How can an antibody grip a surface where charges of both signs lie beside greasy side chains? Covering nonpolar groups releases water, but covering a charge is costly unless it finds a partner. Here the surface belongs to a glycine N-acyltransferase-like protein from Haliotis, possibly a single domain of it.

Target: MFLIPLRPIPEGFKMTGLKPEQAAVVNSLWKYNDDKHSEIYIQDIIGKLPSCCLYDADGAMVGFALNYHYGAVGMLHVLAEHRGKGYAKVIMSHLASLCLQQCDEVFVLPDEENVASIKLHEDIGFKQVPDSKRVALVVE

Starting antibody Fv: VH: QVQLVESGAEVKKPGSSVKVSCKASGGSLNKYIVSWVRQAPGRGLEWMGRFDVQFEIGNYAQNFPGRVTITADKSTSTVYMELRSLTSDDTAVYYCARQIYYTIPAVWGQGTMVTVSS VL: AIRMTQSPSTLSASVGDRVTITCRASQTIKNELAWYQQKPGKAPKLLIYDASTLQSGVPSRFSGSGSGTEFTLTISSLQPDDFATYYCQQTYDSNQFTFGQGTRLEIK

Predicted complex (target, then binder):
């Protein structure tokens, strides 16, 4: 049995689930959005599947991540002014832990050229799946 | 201690509009969500809507259909609430409140009395 | 819309008393409930959020508990400054926030 090590939430910060009403914000920051259709999709998955949103000590948004309908975690985003402080790892480790309460494994599908994303997920305990057609990382 | 400062009291005739402003006494509202809540004399609190200043997204209570617009001017860090087609039932104190997290109005303005009379 | 019902509507108490105000939601709101204090002519002041988390600067004599549909605000030893009207608010449905009708706490 292997448990993902949670990265601690910084003092004064708060992690919550996303609300469906936040789908517009998530959509506006998602590089694959097609405007209205992707927002409806995002609203639906927020309503049905685990998500994490991190807020700073003053209650302002820092970043978030969601679970896709097909079981991968993704749409990881840290707002530009908050980058480089380890918050992506905090968000993703907490989301993966939530998902492992419901599933035997959690995976992510980064683009193969996205070395930073691959390393980020490895640093929090994801392991690359050998011999797959596309880059996939899994944690159990 | 941060406070929100609202514009002064207003007296309006039925059928007109009112626009109330809200600004932080220190700092900026530009990264936050601002809600508007009203309270008629001797009555309880009624949520009107919110505006996410950072992403410029508004959401409005169903009991004010088409009557409320919340906007912001990021250059002055000021949030505005406009209520249209006023009736005497709109006589109330109007509060702005900066939310913490997505859901919790935490830092309130002093309130703006709007009186609607013929 | 989620209806929030407070009881009692009015409560008379003396300095030093322990008082409890209840708030009932028409459906589960998990722990997503806030409590406010309002004095005449003043804005509401946030006391508690997430049912039991005390807002910074709020005296420790205030506490909150509950989850699901039933919630309580407790003042362990009433002070003169605590005579006010108290409101609960559900923060669960962010498309339509709703408040309880209020509980007026009066000096006996």
């Amino acid at each position: 049995m292997f448990l993902i090590p949670l990265r601690p939430i910084p003092e004064g910060f708060k992690m919550t689930g996303l609300k469906p009403e936040q789908a517009a914000v998530v959509n506006s920051l998602w590089k694959y959005n097609d405007d209205k259709h992707s927002e409806i999709y995002i609203q639906d998955i927020i309503g049905k599947l685990p998500s994490c949103c991190l807020y700073d000590a003053d209650g302002a948004m820092v970043g978030f991540a969601l679970n896709y309908h097909y079981g991968a975690v993704g749409m990881l985003h840290v707002l530009a002014e908050h980058r480089g402080k380890g918050y992506a790892k905090v968000i993703m480790s907490h989301l993966a832990s939530l998902c492992l309460q419901q599933c035997d494994e959690v995976f992510v599908l980064p683009d193969e050229e996205n070395v930073a994303s691959i390393k980020l997920h490895e640093d929090i305990g994801f392991k690359q799946v050998p011999d797959s057609k596309r880059v996939a990382l899994v944690v159990e | 201690q941060v406070q929100l400062v609202e514009s002064g009291a207003e007296v309006k005739k039925p059928g007109s509009s009112v626009k109330v402003s809200c600004k932080a006494s220190g700092g900026s509202l530009n990264k936050y969500i601002v809600s508007w809540v009203r309270q008629a004399p001797g009555r309880g609190l009624e949520w009107m809507g919110r505006f996410d200043v950072q992403f410029e997204i508004g959401n409005y209570a169903q009991n004010f259909p088409g009557r409320v617009t919340i906007t912001a001017d990021k250059s002055t860090s000021t949030v505005y609430m406009e209520l249209r087609s006023l009736t005497s039932d709109d006589t109330a104190v109007y509060y702005c409140a900066r939310q913490i997290y997505y859901t919790i109005p935490a830092v309130w303005g002093q309130g703006t009395m709007v009186t609607v009379s013929s | 819309a989620i209806r929030m019902t407070q009881s009692p509507s009015t409560l008379s108490a003396s300095v030093g008393d322990r008082v409890t105000i209840t708030c009932r939601a028409s459906q589960t709101i998990k722990n997503e409930l806030a409590w406010y204090q309002q004095k005449p002519g003043k804005a509401p002041k946030l006391l508690i959020y997430d049912a039991s988390t005390l807002q910074s600067g709020v005296p420790s004599r205030f506490s909150g508990s509950g989850s699901g549909t039933e919630f309580t605000l407790t003042i362990s030893s009433l002070q003169p400054d605590d005579f006010a009207t108290y409101y609960c608010q559900q923060t669960y449905d962010s498309n339509q926030f709703t408040f309880g009708q209020g509980t007026r706490l009066e000096i006996k």

All structures and binding outcomes here are computed, not measured. Residues are numbered sequentially along each chain, and the template is the best design so far.

## Mutant 1

Problem: Does heavy-chain Phe55Arg + Ile100Pro + light-chain Asp50Ser improve or worsen predicted binding?

Solution: It worsens it greatly, and no reliable pose emerges. In the template, heavy-chain Phe55 covers target Val25, Leu29, Met61 and Leu79, a greasy patch presumably ill suited to arginine. Heavy-chain Ile100 meets target Gly59, and light-chain Asp50 pairs with target Lys14. Any of the replacements could be responsible.

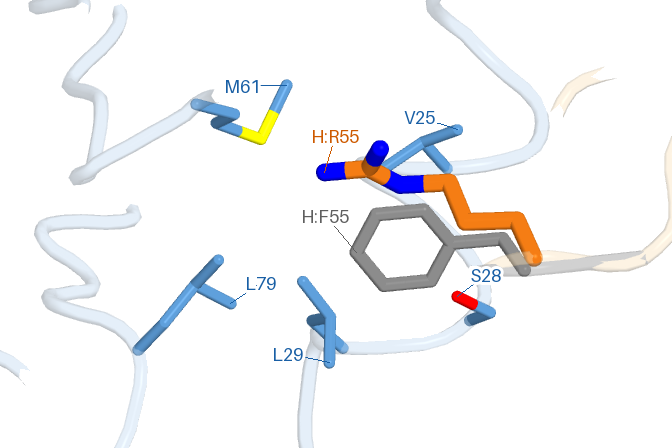
Heavy-chain Phe55Arg, laid onto the template's pose near target Val25, Leu29, Met61 and Leu79, with the old side chain gray, the new orange and target residues blue. The close-ups each come from a single predicted structure, whose polar contacts are dashed; the description keeps to bonds found in a majority of the models.

## Mutant 2

Problem: Is heavy-chain Lys31Tyr + light-chain Ser94Glu predicted to be the better binder?

Solution: No, far worse, with no dependable pose. Heavy-chain Lys31 only grazes the target, but light-chain Ser94 hydrogen-bonds to target Glu21. With light-chain Asp93 already nearby, another acid plausibly adds repulsion.

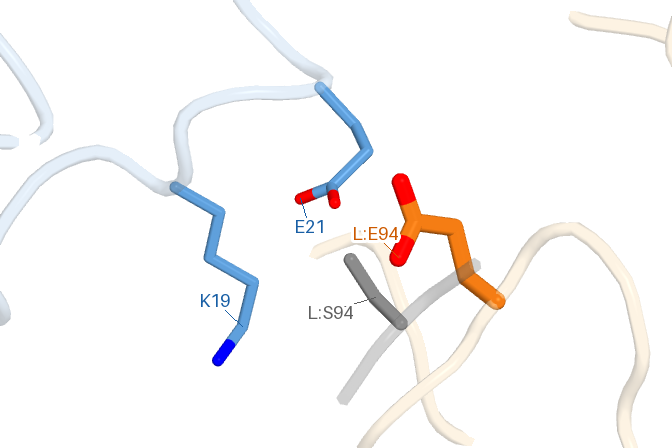
Light-chain Ser94Glu with target Lys19 and Glu21.

## Mutant 3

Problem: Would heavy-chain Tyr32His + Tyr101Phe + Tyr102Phe strengthen the modelled grip?

Solution: Yes, and this becomes the template. Heavy-chain residue 32 still meets target Asp58 and Ala60. In CDR-H3, ring 101 still lies against target Lys14, Tyr55 and Gly59, keeping a backbone hydrogen bond to Gly59, while ring 102 covers target Lys19, Glu21 and Gln22. These unchanged contacts leave the gain unexplained.

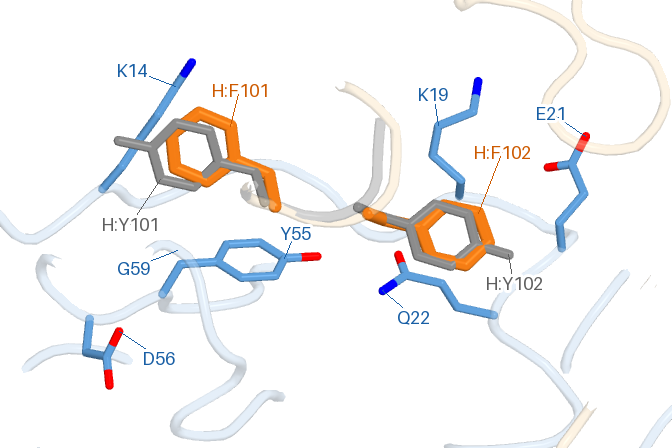
Heavy-chain Tyr101Phe + Tyr102Phe with target Lys14, Lys19, Glu21, Gln22, Tyr55 and Gly59.

## Mutant 4

Problem: With heavy-chain Phe101Gln + Phe102His + Thr103Trp, is the predicted complex more or less stable?

Solution: Much less stable. Heavy-chain Gln101 keeps only target Lys14, losing the backbone bond, His102 finds no lasting partner, and Ile100 leaves target Gly59. Heavy-chain Trp103 adds target Gln22 to its Lys19 contact, apparently too little compensation. Polar side chains probably replace the two phenyl faces poorly.

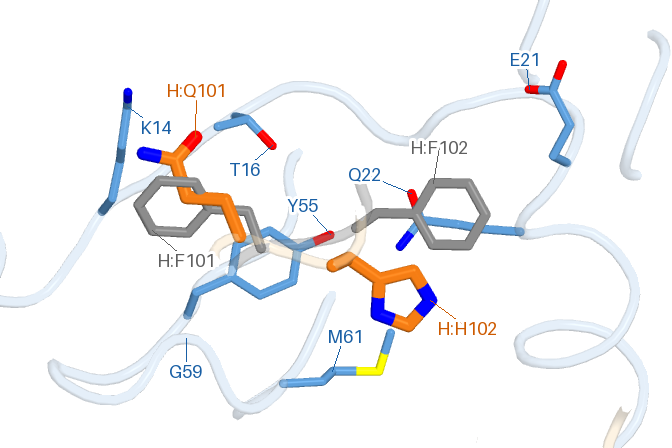
Heavy-chain Phe101Gln + Phe102His with target Lys14, Glu21, Gln22, Tyr55 and Gly59.

## Mutant 5

Problem: Is heavy-chain Arg50Ala + Arg98Gly + light-chain Ser94Asp expected to enhance or reduce affinity?

Solution: To reduce it sharply, and the pose is uncertain. Heavy-chain Arg50 and Arg98 skim target Glu21 and Asp58, respectively. Removing both positive charges while again placing an acid near target Glu21 likely spoils the charge balance.

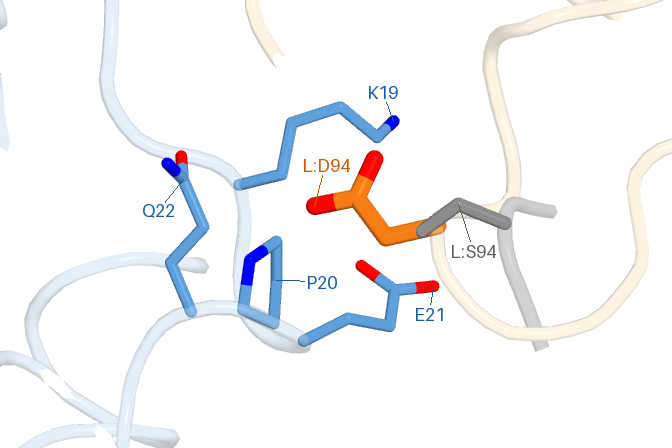
Light-chain Ser94Asp, laid onto the template's pose near target Lys19 and Glu21.

## Mutant 6

Problem: Is the computed effect of light-chain Glu32Leu + Asp50Tyr + Ser94Gly on affinity positive, negative or null?

Solution: Strongly negative. Two salt bridges vanish: light-chain Leu32 hardly reaches target Lys19, and Tyr50 merely rests against target Lys14. Light-chain Gly94 gains a backbone hydrogen bond to target Glu21, but the lysines seem to need their acidic partners more.

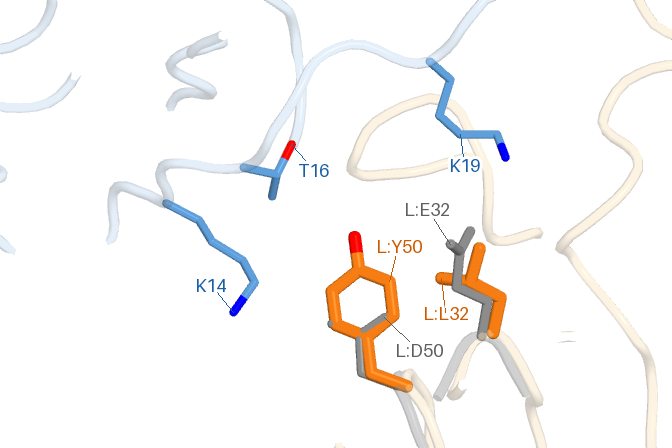
Light-chain Asp50Tyr + Glu32Leu with target Lys14, Thr16 and Lys19.

## Mutant 7

Problem: Does heavy-chain Lys31Asn + light-chain Asn95Ser leave predicted binding better or worse?

Solution: Better, and both replacements join the template. Heavy-chain Lys31, which in the outgoing template forms a salt bridge with target Glu81, gives way to an asparagine that scarcely makes contact. Light-chain Ser95 stays against target Glu21, and Ser94 settles on target Lys19. The contacts offer no clear cause, though that bridge appears dispensable.

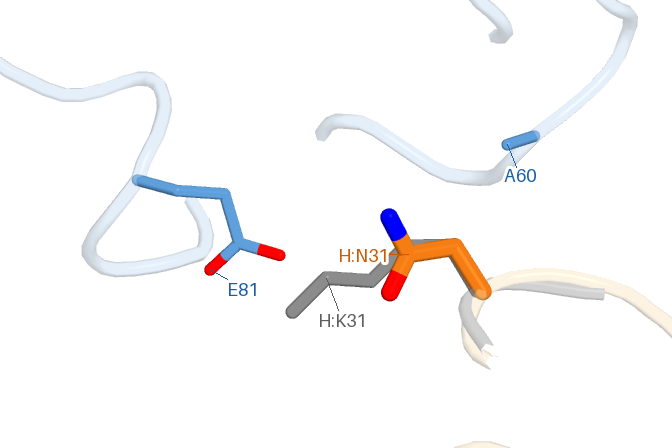
Heavy-chain Lys31Asn with target Ala60 and Glu81.

## Mutant 8

Problem: Is heavy-chain Phe101Trp + light-chain Thr91Lys + Ser95Tyr predicted to bind better?

Solution: No, far worse. Heavy-chain Trp101 keeps its backbone bond to target Gly59 but stops packing against it. Light-chain Lys91 gains a backbone hydrogen bond to target Lys19, and Tyr95 bonds to target Glu21 and Gln43. Added bulk, or a positive charge near target Lys19, may outweigh these bonds.

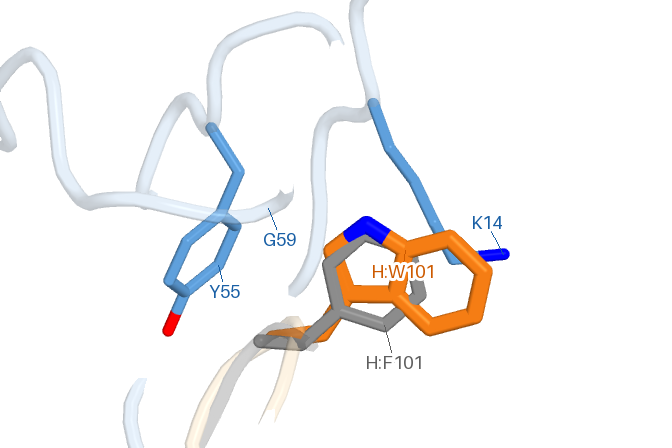
Heavy-chain Phe101Trp with target Lys14, Tyr55 and Gly59.

## Mutant 9

Problem: Would heavy-chain Thr103Met + light-chain Tyr92Glu + Ser95Arg tighten the modelled grip?

Solution: No, it weakens it. Light-chain Glu92 keeps the backbone bond to target Lys19 and adds a salt bridge. Heavy-chain Met103 and light-chain Arg95 retain their predecessors' contacts with target Lys19 and Glu21, respectively. The loss is not explained, although a lysine already paired with light-chain Glu32 may gain little from another acid.

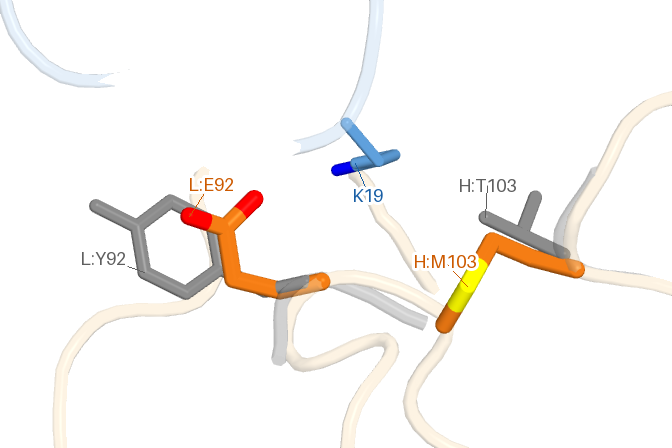
Light-chain Tyr92Glu + heavy-chain Thr103Met with target Lys19.

## Mutant 10

Problem: Would heavy-chain His32Tyr + Gln54Arg + light-chain Ser95Asn make the predicted complex more or less stable?

Solution: About equally stable, so the template stays. Heavy-chain Arg54 turns a hydrogen bond with target Glu81 into a salt bridge and reaches target Leu79, which heavy-chain Phe55 releases. Heavy-chain Tyr32 adds target Ala60, and light-chain Asn95 hydrogen-bonds to target Glu21. Gains and losses may cancel.

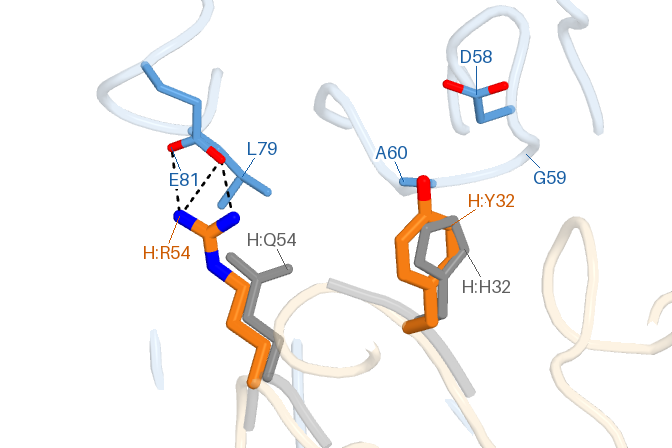
Heavy-chain His32Tyr + Gln54Arg with target Asp58, Ala60, Leu79 and Glu81.

## Mutant 11

Problem: Is heavy-chain Ile33Pro + Gln54Arg + Pro105Met expected to enhance or reduce affinity?

Solution: To enhance it, and all three enter the template. Heavy-chain Arg54 again engages target Glu81 and Leu79, but now heavy-chain Phe55 keeps Leu79 and adds target Met61. Heavy-chain His32 gains a hydrogen bond to target Asp58. Heavy-chain positions 33 and 105 make no lasting contact before or after, so they may act through loop shape. Arginine cannot be credited alone.

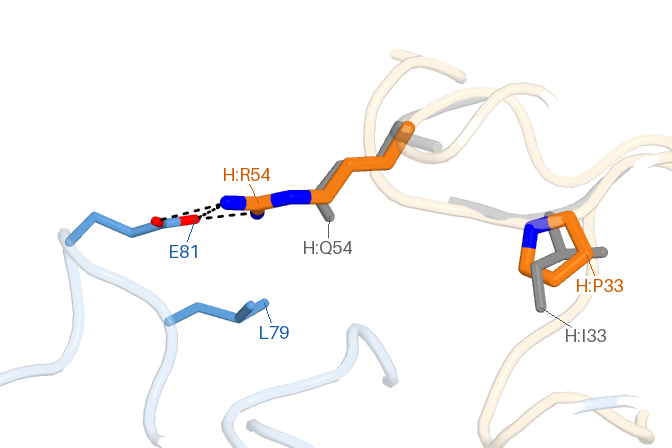
Heavy-chain Gln54Arg + Ile33Pro with target Leu79 and Glu81.

## Mutant 12

Problem: Is the computed effect of heavy-chain Phe55Leu + Ile57Val + Phe101Leu on affinity positive, negative or null?

Solution: Negative. Heavy-chain Leu55 reaches only target Ala24 and Val25, Val57 loses its hold on that same pair, and Leu101 stops packing against target Gly59. The bridge from light-chain Asp50 to target Lys14 also disappears. These smaller side chains are still greasy, which suggests that size and shape matter too.

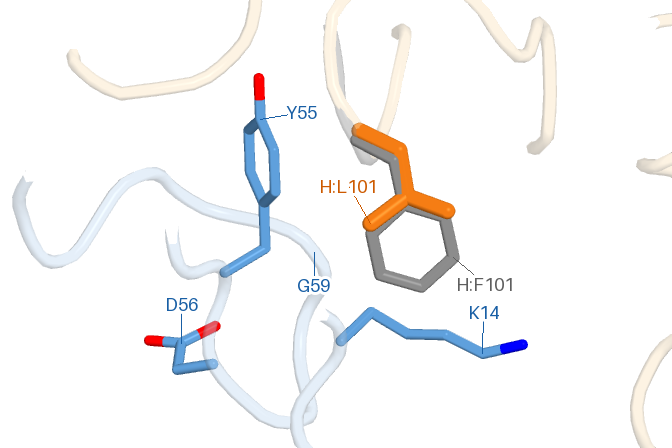
Heavy-chain Phe101Leu with target Lys14, Tyr55 and Gly59.

## Mutant 13

Problem: Does heavy-chain His32Tyr + Phe101Tyr + Phe102Tyr leave predicted binding better or worse?

Solution: Neither; it looks about equal, and the template stands. Both CDR-H3 rings keep their contacts, and heavy-chain Tyr32 bonds to the backbone of target Asp58, while heavy-chain Arg98 loses a salt bridge to that residue. This reverses mutant 3, so its advantage seems to depend on the surrounding sequence.

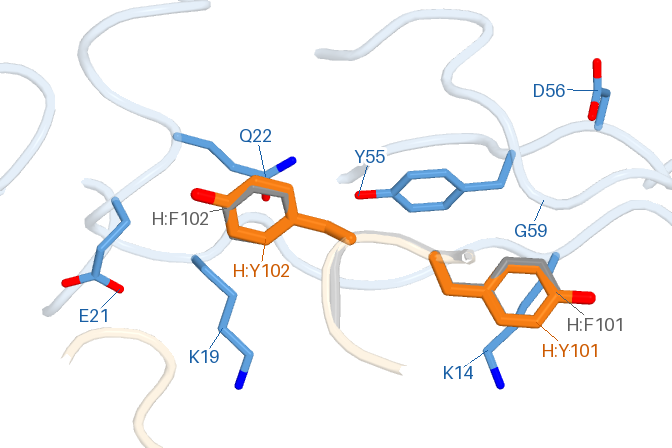
Heavy-chain Phe101Tyr + Phe102Tyr with target Lys14, Lys19, Glu21, Gln22, Tyr55 and Gly59.

## Mutant 14

Problem: Is heavy-chain His32Tyr + Phe101Tyr predicted to be the better binder?

Solution: No, comparable, and neither replacement is kept. Heavy-chain Tyr101 preserves the phenylalanine's contacts, Tyr32 again bonds to the backbone of target Asp58, and the Arg98 bridge is again lost. Comparison with mutant 13 suggests that the hydroxyl at heavy-chain 102 matters little.

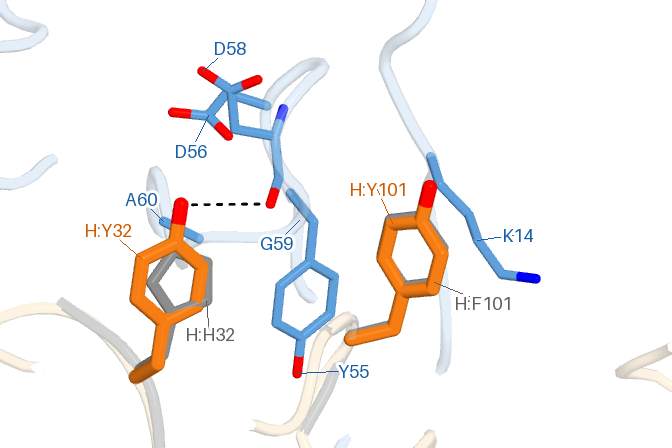
Heavy-chain Phe101Tyr + His32Tyr with target Lys14, Tyr55, Asp58, Gly59 and Ala60.

## What the target wants

Mutant 11 is the best design overall, with a confidently modelled interface and far better predicted binding than the start. It carries heavy-chain Lys31Asn + Tyr32His + Ile33Pro + Gln54Arg + Tyr101Phe + Tyr102Phe + Pro105Met and light-chain Asn95Ser.

Final sequence: VH: QVQLVESGAEVKKPGSSVKVSCKASGGSLNNHPVSWVRQAPGRGLEWMGRFDVRFEIGNYAQNFPGRVTITADKSTSTVYMELRSLTSDDTAVYYCARQIFFTIMAVWGQGTMVTVSS VL: AIRMTQSPSTLSASVGDRVTITCRASQTIKNELAWYQQKPGKAPKLLIYDASTLQSGVPSRFSGSGSGTEFTLTISSLQPDDFATYYCQQTYDSSQFTFGQGTRLEIK

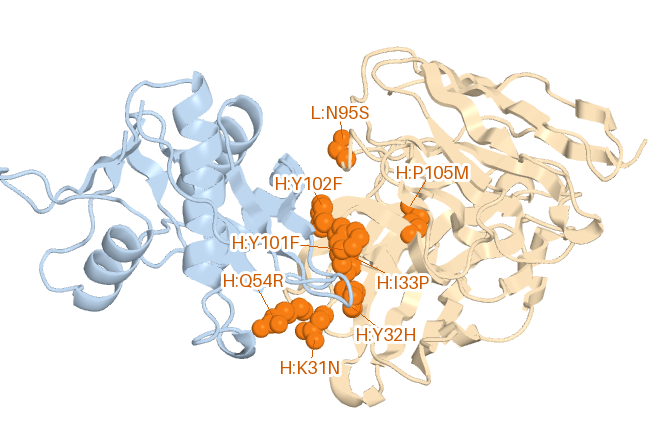
The whole final complex, with the target pale blue, the binder pale orange and side chains that differ from the start as orange spheres.

The predictions favor phenylalanine or tyrosine at heavy-chain 101 and 102, with the backbone of 101 bonded to target Gly59. They favor heavy-chain Phe55 and Ile57 over the greasy patch around target Val25. Around these contacts, light-chain Glu32 and Asp50 pair with target Lys19 and Lys14, while heavy-chain Arg54 and Arg98 pair with target Glu81 and Asp58. Small, neutral, polar residues suit light-chain 94 and 95, beside target Glu21.

Since replacements always come in groups, the cautions are inferences. The predictions disfavor acids at light-chain 94, stripping the lysines of their partners, and swapping the central rings for smaller, bulkier or much more polar side chains.